# Design review: an antibody Fv against a Streptomyces acyl carrier protein

The target is an acyl carrier protein from Streptomyces: MDATNRDVVSKAIGQYISENFLDGSDVSELAPDTPLVEWGVLSSMNTSLLLAYIQSDLGVAVPPTHLTARNFADLDAITDLVHTLATEAA

The starting Fv, with heavy (H:) and light (L:) chains each numbered sequentially: VH: QVQLQQSGDDLVKPGASVKLSCKASGYTFTSRAMDWIKQRPGQGLEWIGRINPKNGETYYNEIFKGKATLTVDISSSTAYIQLSSLSSEDSAVYFCARALGKGGILDYWGQGTSVTVSS VL: DIQMTQSPASLSASVGETVTITCRTSGDLENDVAWYQQKQGKSPQLLVYNALLLEDGVPSRFSGSGSVTQYTLKISSLQPEDFGNYYCQHTNRYSSTFGGGTKVEIK

Backbone model:
């Protein structure tokens, strides 16, 4: 999977969240600016699963210093983080 | 700016009741649950309960059932805790705190209200 | 009833050292974990939520880790302003439990 292509990253992460984390949340359909923690999409477990997915399927390890409220606020923020890290590693 | 302004400190007699308030501003009051937390002098944090202002649902730590009653007034954006049958063990600082998401993580805290139960 | 065991109850460290605080829980897949700092005479402040995510304005020397039954707060390069009490919280929609607290003292 080409993590240096932002549209690829956004689609992959967005599909993963939509397929796995929307049950039990206040969200029925994910938008790029949907507040993930506030609306119950991300929890402690779901955040760990998301990081594992990003590493295993997108090949991007997110450093602890980048695990911030701002970087994980919504799909756009996560996409920007992952894309930036992927392009810096390339 | 999110703010949780709590009522002033109280000195109360054993056996009485007290009602503490927590006025919220800077966000939609009904969008987030409100938690109450007790801290005795020199002690740790003890969760009392949670109220969902949208529908009035409450959840209590079992040890505070019968002691604490949580209510809200949506029109004034104010949460309340009533403590009944006060004893010296109820002397503490009481915090309100706003919940984040479904999990009850507390992103904003009031300044605390000190309740002193005089003997 | 969720049991939370926070350790150590207190620690002393020098400025520049790295310290680690641990919380263990009986385990619940639906639970969230947060960490709070409380300075003397003040309200607690959220440091880490969802076990991993730093709240805005929290210095990057703080980090959260762990999953399922064991969670860790790490403070790298301890600063004088970091002394105080630290609490973990294990919570879900219906209930919450705080750890017993850790007093961090600067040597």
């Amino acid at each position: 999977m080409d993590a240096t292509n932002r549209d690829v990253v956004s689609k992959a992460i967005g599909q993963y969240i939509s397929e796995n984390f929307l049950d039990g949340s206040d969200v029925s359909e994910l938008a790029p600016d949907t507040p993930l923690v506030e609306w119950g999409v991300l929890s402690s477990m779901n955040t760990s699963l998301l990081l594992a997915y990003i590493q295993s399927d997108l090949g991007v390890a997110v450093p602890p210093t980048h695990l911030t409220a701002r970087n994980f606020a919504d799909l756009d923020a996560i996409t920007d983080l992952v894309h930036t890290l992927a392009t810096e590693a390339a | 700016q999110v703010q949780l302004q709590q009522s002033g400190d109280d000195l109360v007699k054993p056996g009485a009741s007290v009602k503490l308030s927590c006025k919220a501003s800077g966000y939609t009051f009904t969008s987030r649950a409100m938690d109450w937390i007790k801290q005795r002098p020199g002690q740790g944090l003890e969760w009392i309960g949670r109220i969902n202002p949208k529908n009035g649902e409450t959840y209590y730590n079992e040890i505070f059932k019968g002691k604490a009653t949580l209510t809200v007034d949506i029109s004034s954006s104010t949460a309340y805790i009533q403590l009944s049958s006060l004893s010296s063990e109820d002397s503490a600082v009481y915090f309100c705190a706003r919940a984040l998401g479904k999990g009850g993580i507390l992103d904003y805290w009031g300044q605390g209200t000190s309740v002193t139960v005089s003997s | 009833d969720i049991q939370m065991t926070q350790s150590p109850a207190s620690l002393s460290a020098s400025v520049g050292e790295t310290v680690t605080i641990t919380c263990r829980t009986s385990g619940d897949l639906e639970n969230d974990v947060a960490w709070y700092q409380q300075k003397q005479g003040k309200s607690p402040q959220l440091l880490v939520y969802n076990a991993l995510l730093l709240e805005d304005g929290v210095p990057s020397r703080f980090s959260g880790s762990g999953s399922v039954t064991q969670y860790t707060l790490k403070i790298s390069s301890l600063q004088p302003e970091d002394f105080g009490n630290y609490y973990c919280q294990h919570t879900n929609r219906y209930s919450s439990t705080f750890g017993g607290g850790t007093k961090v003292e600067i040597k």

All structures and effects on binding described here are computed predictions, not measurements.

## The light-chain loops and their neighbours

The first mutant combines L to I at position L:29 with N to L at position L:50, and predicted affinity is essentially unchanged. In CDR-L1, L:L29 rests against target M45, which the isoleucine only grazes. In CDR-L2, L:N50 hydrogen-bonds to target T47 and the backbone of L42; leucine gives up those bonds but lies against target V37, L42, S43 and S44. Added nonpolar contact may offset the losses. The starting Fv remains the working design.

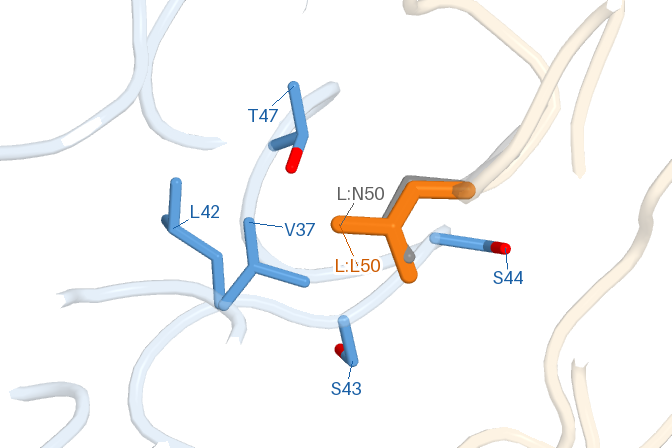
N to L at position L:50, with the old side chain gray, the new one orange, and target V37, L42, S43, S44 and T47 blue. These views use one predicted model apiece and draw its polar contacts as dashes; the discussion ignores those that don't recur across predictions.

With L to M at position L:52 and D to F at position L:56, predicted affinity decreases sharply. Both original CDR-L2 residues make only glancing contact, L:L52 around target T47 and S48, and L:D56 with target A69 and R70. The mutant cannot be placed reliably on the target and is dropped. Removing an acid near an arginine could contribute, but neither substitution is isolated.

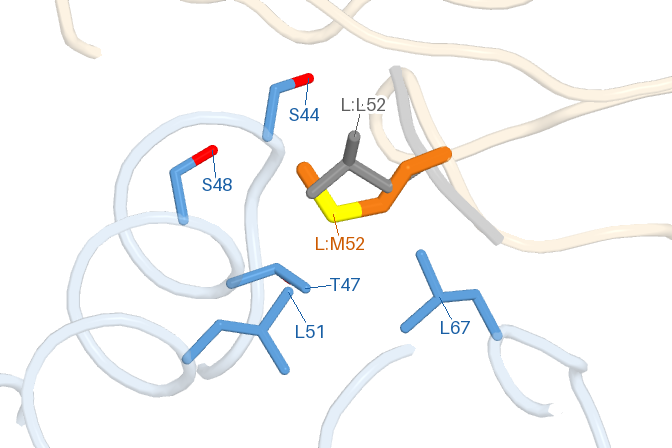
L to M at position L:52, beside target S44, T47, S48, L51 and L67.

L to I at position L:53 leaves predicted affinity about level. This CDR-L2 leucine sits against target T47, L67 and F72, and isoleucine adds T68 and A69. Elsewhere, the salt bridge from H:K102 to target D26 disappears, along with some packing by L:N50 and L:L54. The gains and losses appear to cancel, and leucine stays.

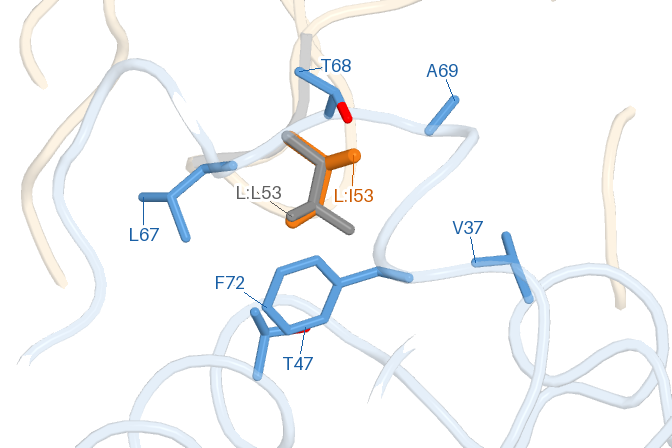
L to I at position L:53, among target T47, L67, T68, A69 and F72.

Pairing R to Y at position H:32 with D to S at position L:32 brings a large decrease in predicted affinity. In the working design, H:R32 of CDR-H1 forms a salt bridge with target E38, while L:D32 of CDR-L1 touches target S43 and hydrogen-bonds to the backbone and side chain of S44. The mutant removes both charges and has no dependable modelled complex. Either loss could be responsible, and neither substitution is kept.

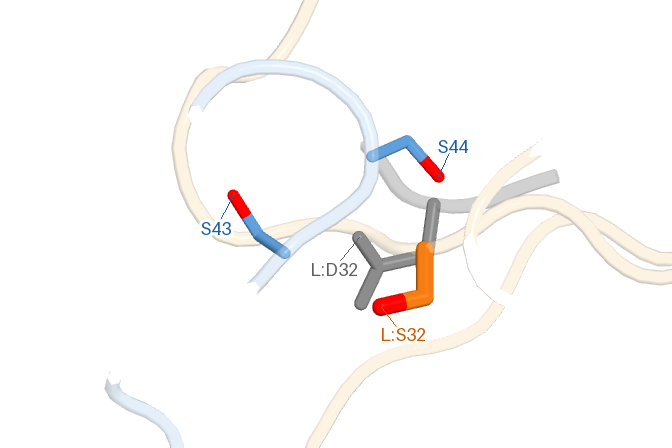
D to S at position L:32, next to target S43 and S44.

The next mutant carries D to S at position L:32 alone, and predicted affinity again decreases steeply. Its placement is uncertain even with H:R32 intact, so losing this aspartate is enough to unsettle the model. Serine is shorter and uncharged, and probably cannot reproduce the carboxylate's hydrogen bonds to target S44.

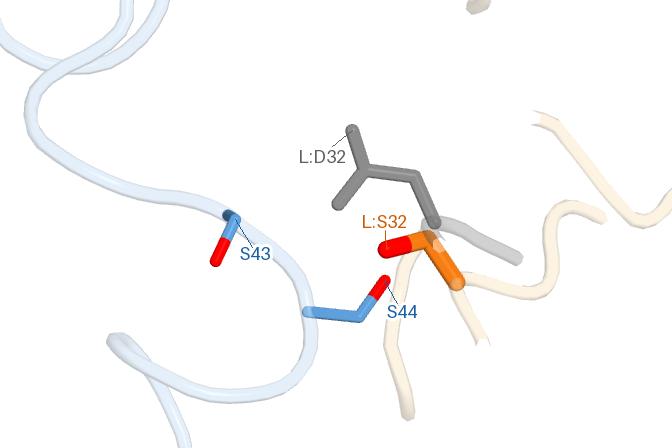
D to S at position L:32, laid onto the earlier design's pose near target S43 and S44.

When D to E at position L:32 is joined by L to R at position L:53, predicted affinity decreases greatly. No trustworthy binding orientation emerges. Glutamate keeps the charge but may overreach target S44, while arginine brings a charge toward nonpolar target L67 and F72. These effects cannot be separated, and the working design is still the starting Fv.

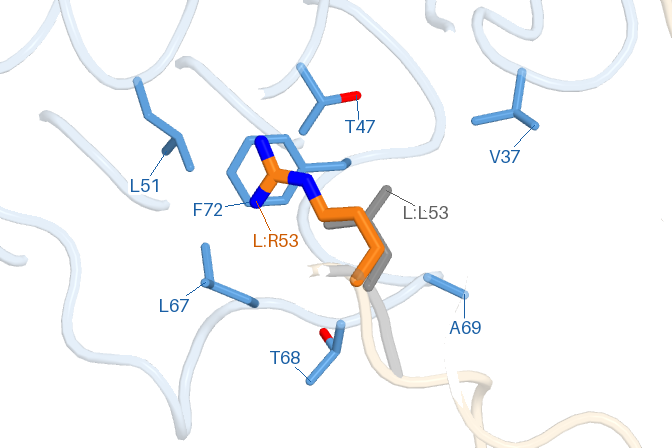
L to R at position L:53, laid onto the earlier design's pose among target V37, T47, L67 and F72.

## The heavy-chain loops and the light-chain contacts

For N to D at position H:52 together with L to Y at position H:100, predicted affinity increases. Position H:52, in CDR-H2, has no persistent target contact before or after. In CDR-H3, H:Y100 lies against target V37 and E38, as the leucine does. Its broader ring may cover the valine and the aliphatic part of the glutamate more fully, although the gain cannot be assigned to either substitution alone. Both enter the working design.

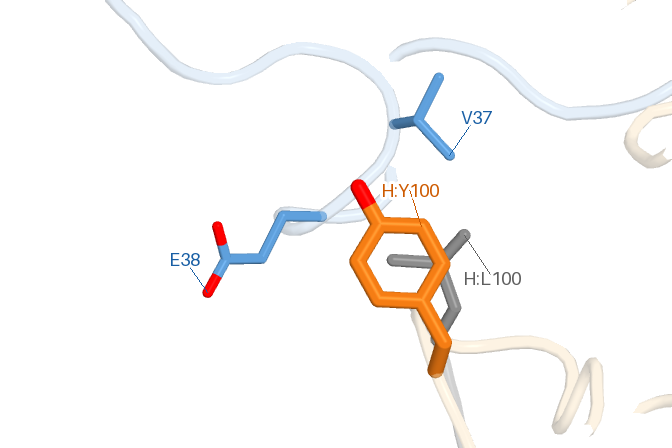
L to Y at position H:100, beside target V37 and E38.

On this new background, L to I at position L:53 decreases predicted affinity. Leucine now contacts target T47, L67, T68 and F72, so isoleucine adds only A69, and the bridge from H:K102 to target D26 is lost again. The contacts do not clearly explain why a previously neutral swap is now costly. Leucine is retained.

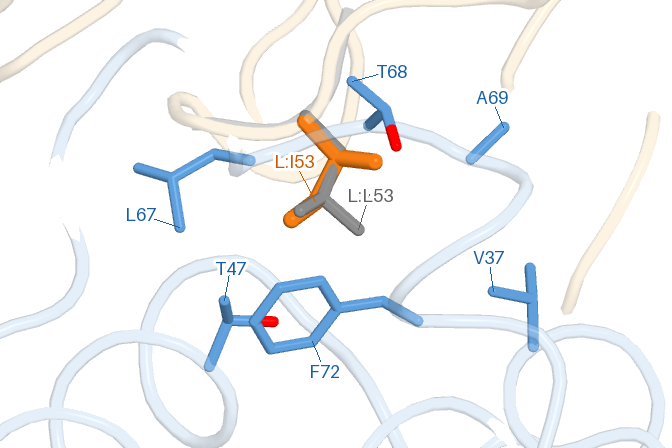
L to I at position L:53, with target V37, T47, L67, T68, A69 and F72.

D to S at position L:32 also returns, and predicted affinity decreases. The aspartate hydrogen-bonds to the backbone of target S44, whereas serine merely brushes that residue. L:L29 regains contact with target M45, but this evidently does not compensate. The penalty is milder than on the starting Fv, yet the aspartate stays.

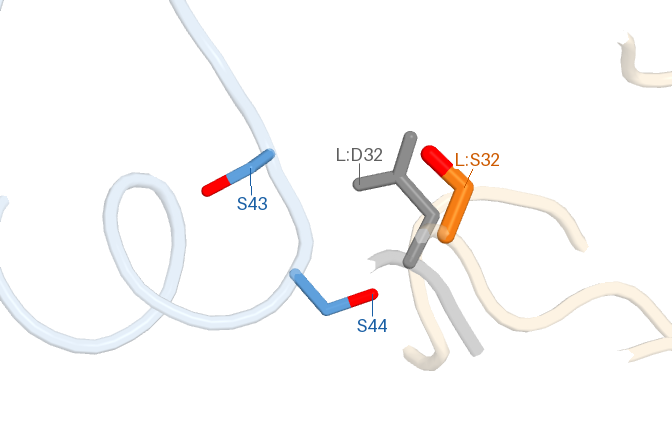
D to S at position L:32, shown with target S43 and S44.

Reversing a CDR-H3 charge, K to E at position H:102, decreases predicted affinity. The lysine lies against target D26 and G40 and forms a salt bridge with D26. Glutamate only skims target E38 and W39, and L:N50 loses its packing against target S44. An acid is probably repelled by this acidic part of the target, and the substitution is set aside.

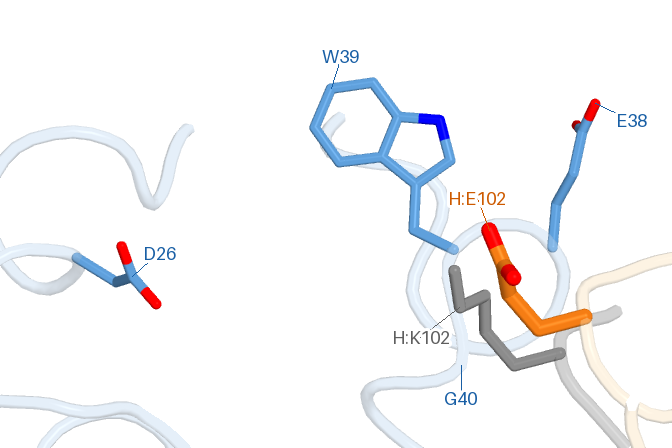
K to E at position H:102, near target D26, E38, W39 and G40.

## Around target S44

With D to A at position L:32, predicted affinity decreases. Alanine's methyl group cannot accept a hydrogen bond from the backbone of target S44, and only a faint contact remains. Together with the serine mutants, this suggests that the site needs an acceptor with aspartate's reach.

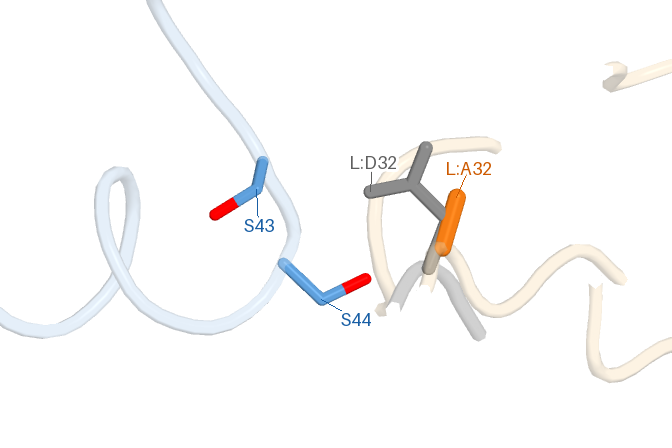
D to A at position L:32, beside target S43 and S44.

A mutant bearing D to L at position L:32 and A to H at position L:51 shows a steep decrease in predicted affinity. Its position on the target is unresolved. Leucine is close to aspartate in size but cannot make its hydrogen bond, and histidine may crowd the spot where the small L:A51 just reaches target S44. Either could matter, and both are discarded.

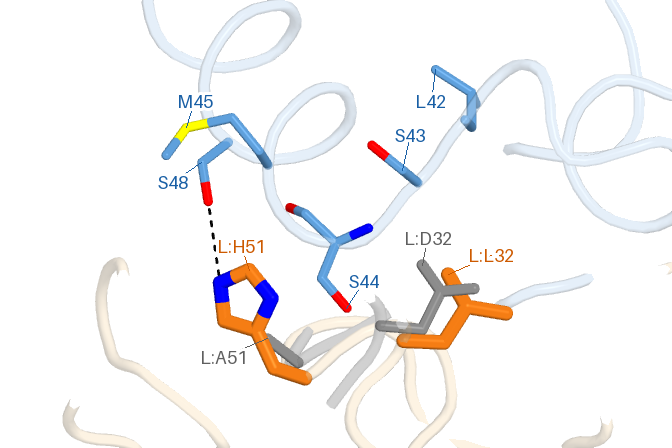
D to L at position L:32 and A to H at position L:51, with target L42, S43, S44, M45 and S48.

N to D at position L:50 and D to N at position L:56 move a negative charge along CDR-L2, and predicted affinity decreases sharply. The mutant yields no reliable complex. L:N50 hydrogen-bonds to the backbone of target L42, probably as a donor, a role aspartate cannot fill. Since the earlier mutant with leucine here loses that bond at no net cost, burying a charge may be the greater problem. Neutralizing L:D56 near target R70 could also contribute. The working design stands.

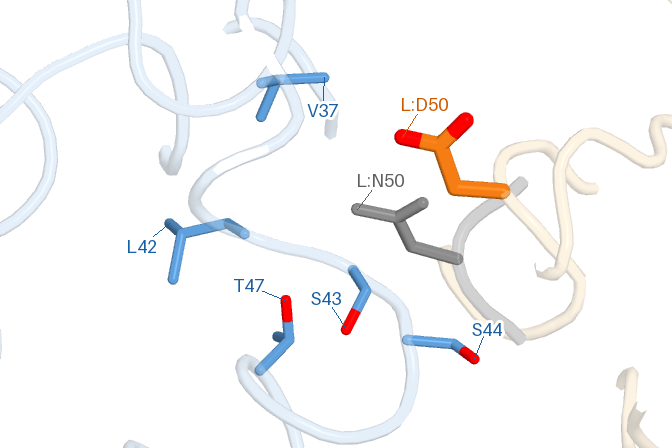
N to D at position L:50, among target V37, L42, S43, S44 and T47.

After N to G at position L:31, predicted affinity increases. Asparagine and glycine both make only marginal contact with target S44, so the contacts do not explain the gain. Glycine allows backbone angles that may help CDR-L1 settle around the neighbouring L:D32. The substitution is carried forward.

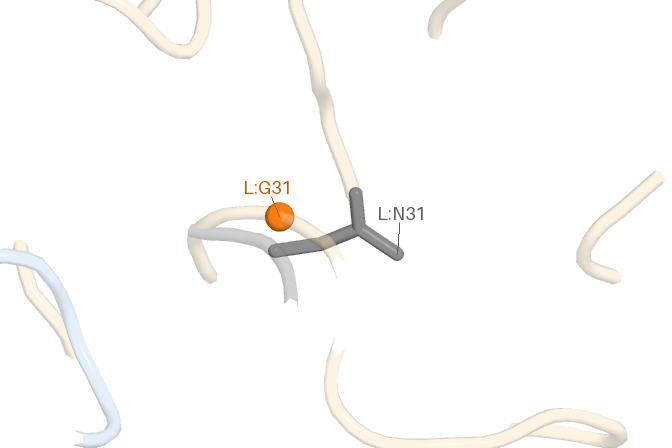
N to G at position L:31, with no target residue close enough to be drawn.

## CDR-L2 and the base of CDR-H3

Combining A to V at position L:51 with L to T at position L:52 greatly decreases predicted affinity. In the working design, L:A51 grazes target S44 and L:L52 rests on target T47; the mutant has no credible placement. Adjacent beta-branched residues might distort CDR-L2, and threonine offers less nonpolar surface than leucine. Neither is tested alone, and neither is kept.

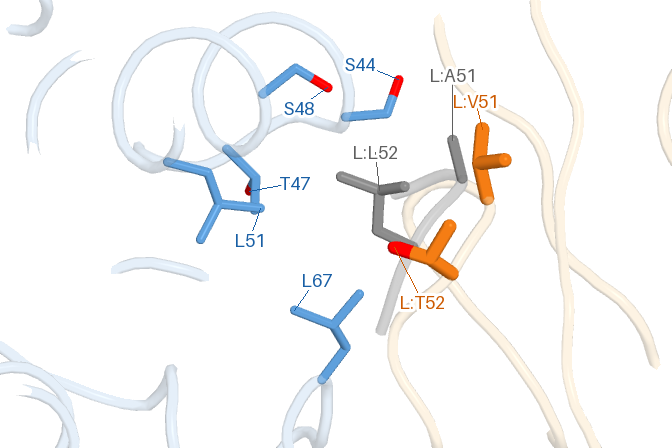
L to T at position L:52 and A to V at position L:51, near target S44, T47, S48, L51 and L67.

A to I at position H:99 increases predicted affinity. Neither residue makes a lasting target contact, but others gain: H:K102 adds a backbone-to-backbone hydrogen bond with target E38 and leans on W39, while L:L53 reaches target V37. The larger side chain may brace CDR-H3 in a better-fitting conformation. It joins the working design.

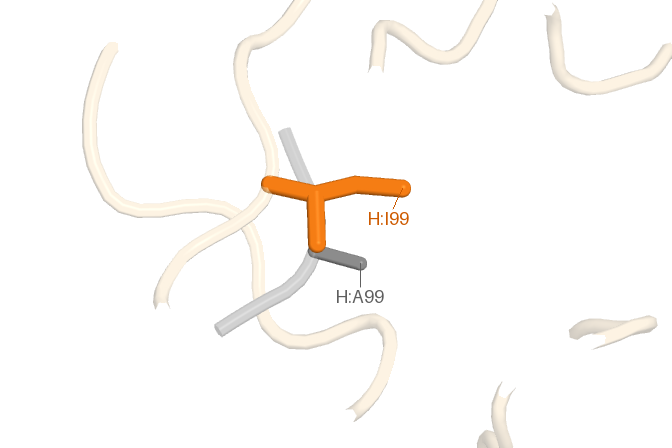
A to I at position H:99, with no target residue near enough to be shown.

## The whole interface

The best design carries N to D at position H:52, A to I at position H:99, L to Y at position H:100 and N to G at position L:31. Its predicted affinity is far higher than that of the starting Fv, and its interface is modelled with confidence.

Its sequence is: VH: QVQLQQSGDDLVKPGASVKLSCKASGYTFTSRAMDWIKQRPGQGLEWIGRIDPKNGETYYNEIFKGKATLTVDISSSTAYIQLSSLSSEDSAVYFCARIYGKGGILDYWGQGTSVTVSS VL: DIQMTQSPASLSASVGETVTITCRTSGDLEGDVAWYQQKQGKSPQLLVYNALLLEDGVPSRFSGSGSVTQYTLKISSLQPEDFGNYYCQHTNRYSSTFGGGTKVEIK

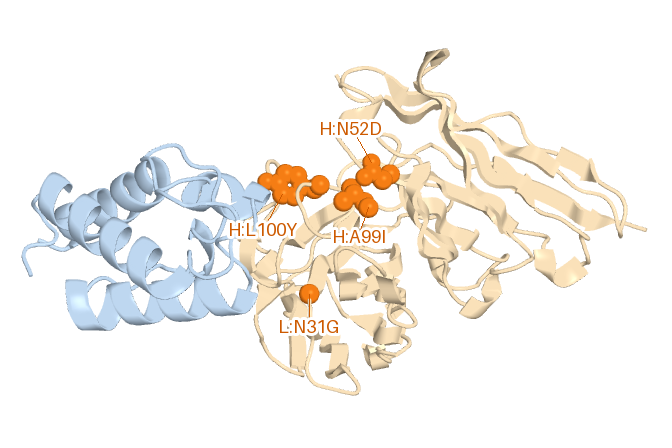
The final complex, with the target pale blue, the binder pale orange and the side chains that differ from the start as orange spheres.

On the heavy chain, the predictions favor positive charges facing the target's acids: H:K102 against D26 and H:R32 against E38, although only the lysine is tested alone. Tyrosine at H:100 covers target V37 and E38, and is favored in combination with aspartate at H:52. Residues with little or no target contact also matter, as isoleucine at H:99 and glycine at L:31 each raise predicted affinity, perhaps by shaping their loops.

On the light chain, the clearest preference is for aspartate at L:32, hydrogen-bonded to target S44. CDR-L2 supplies nonpolar side chains, with L:L52 against target S44 and T47, and L:L53 against target V37, L67, T68 and F72. The backbone of L:L54 pairs with that of target L67 and A69, the neutral amide of L:N50 sits at the backbone of target L42, and L:D56 forms a salt bridge with target R70. Framework residues L:Y49 and L:S60 add contact with target A69 and T65, respectively.

The predictions argue against serine or alanine at L:32 and glutamate at H:102, and find no benefit in isoleucine at L:53. Less certainly, because the evidence comes from paired substitutions, they also disfavor adding charge at L:50 or L:53, enlarging L:A51, and replacing L:L52 or L:D56.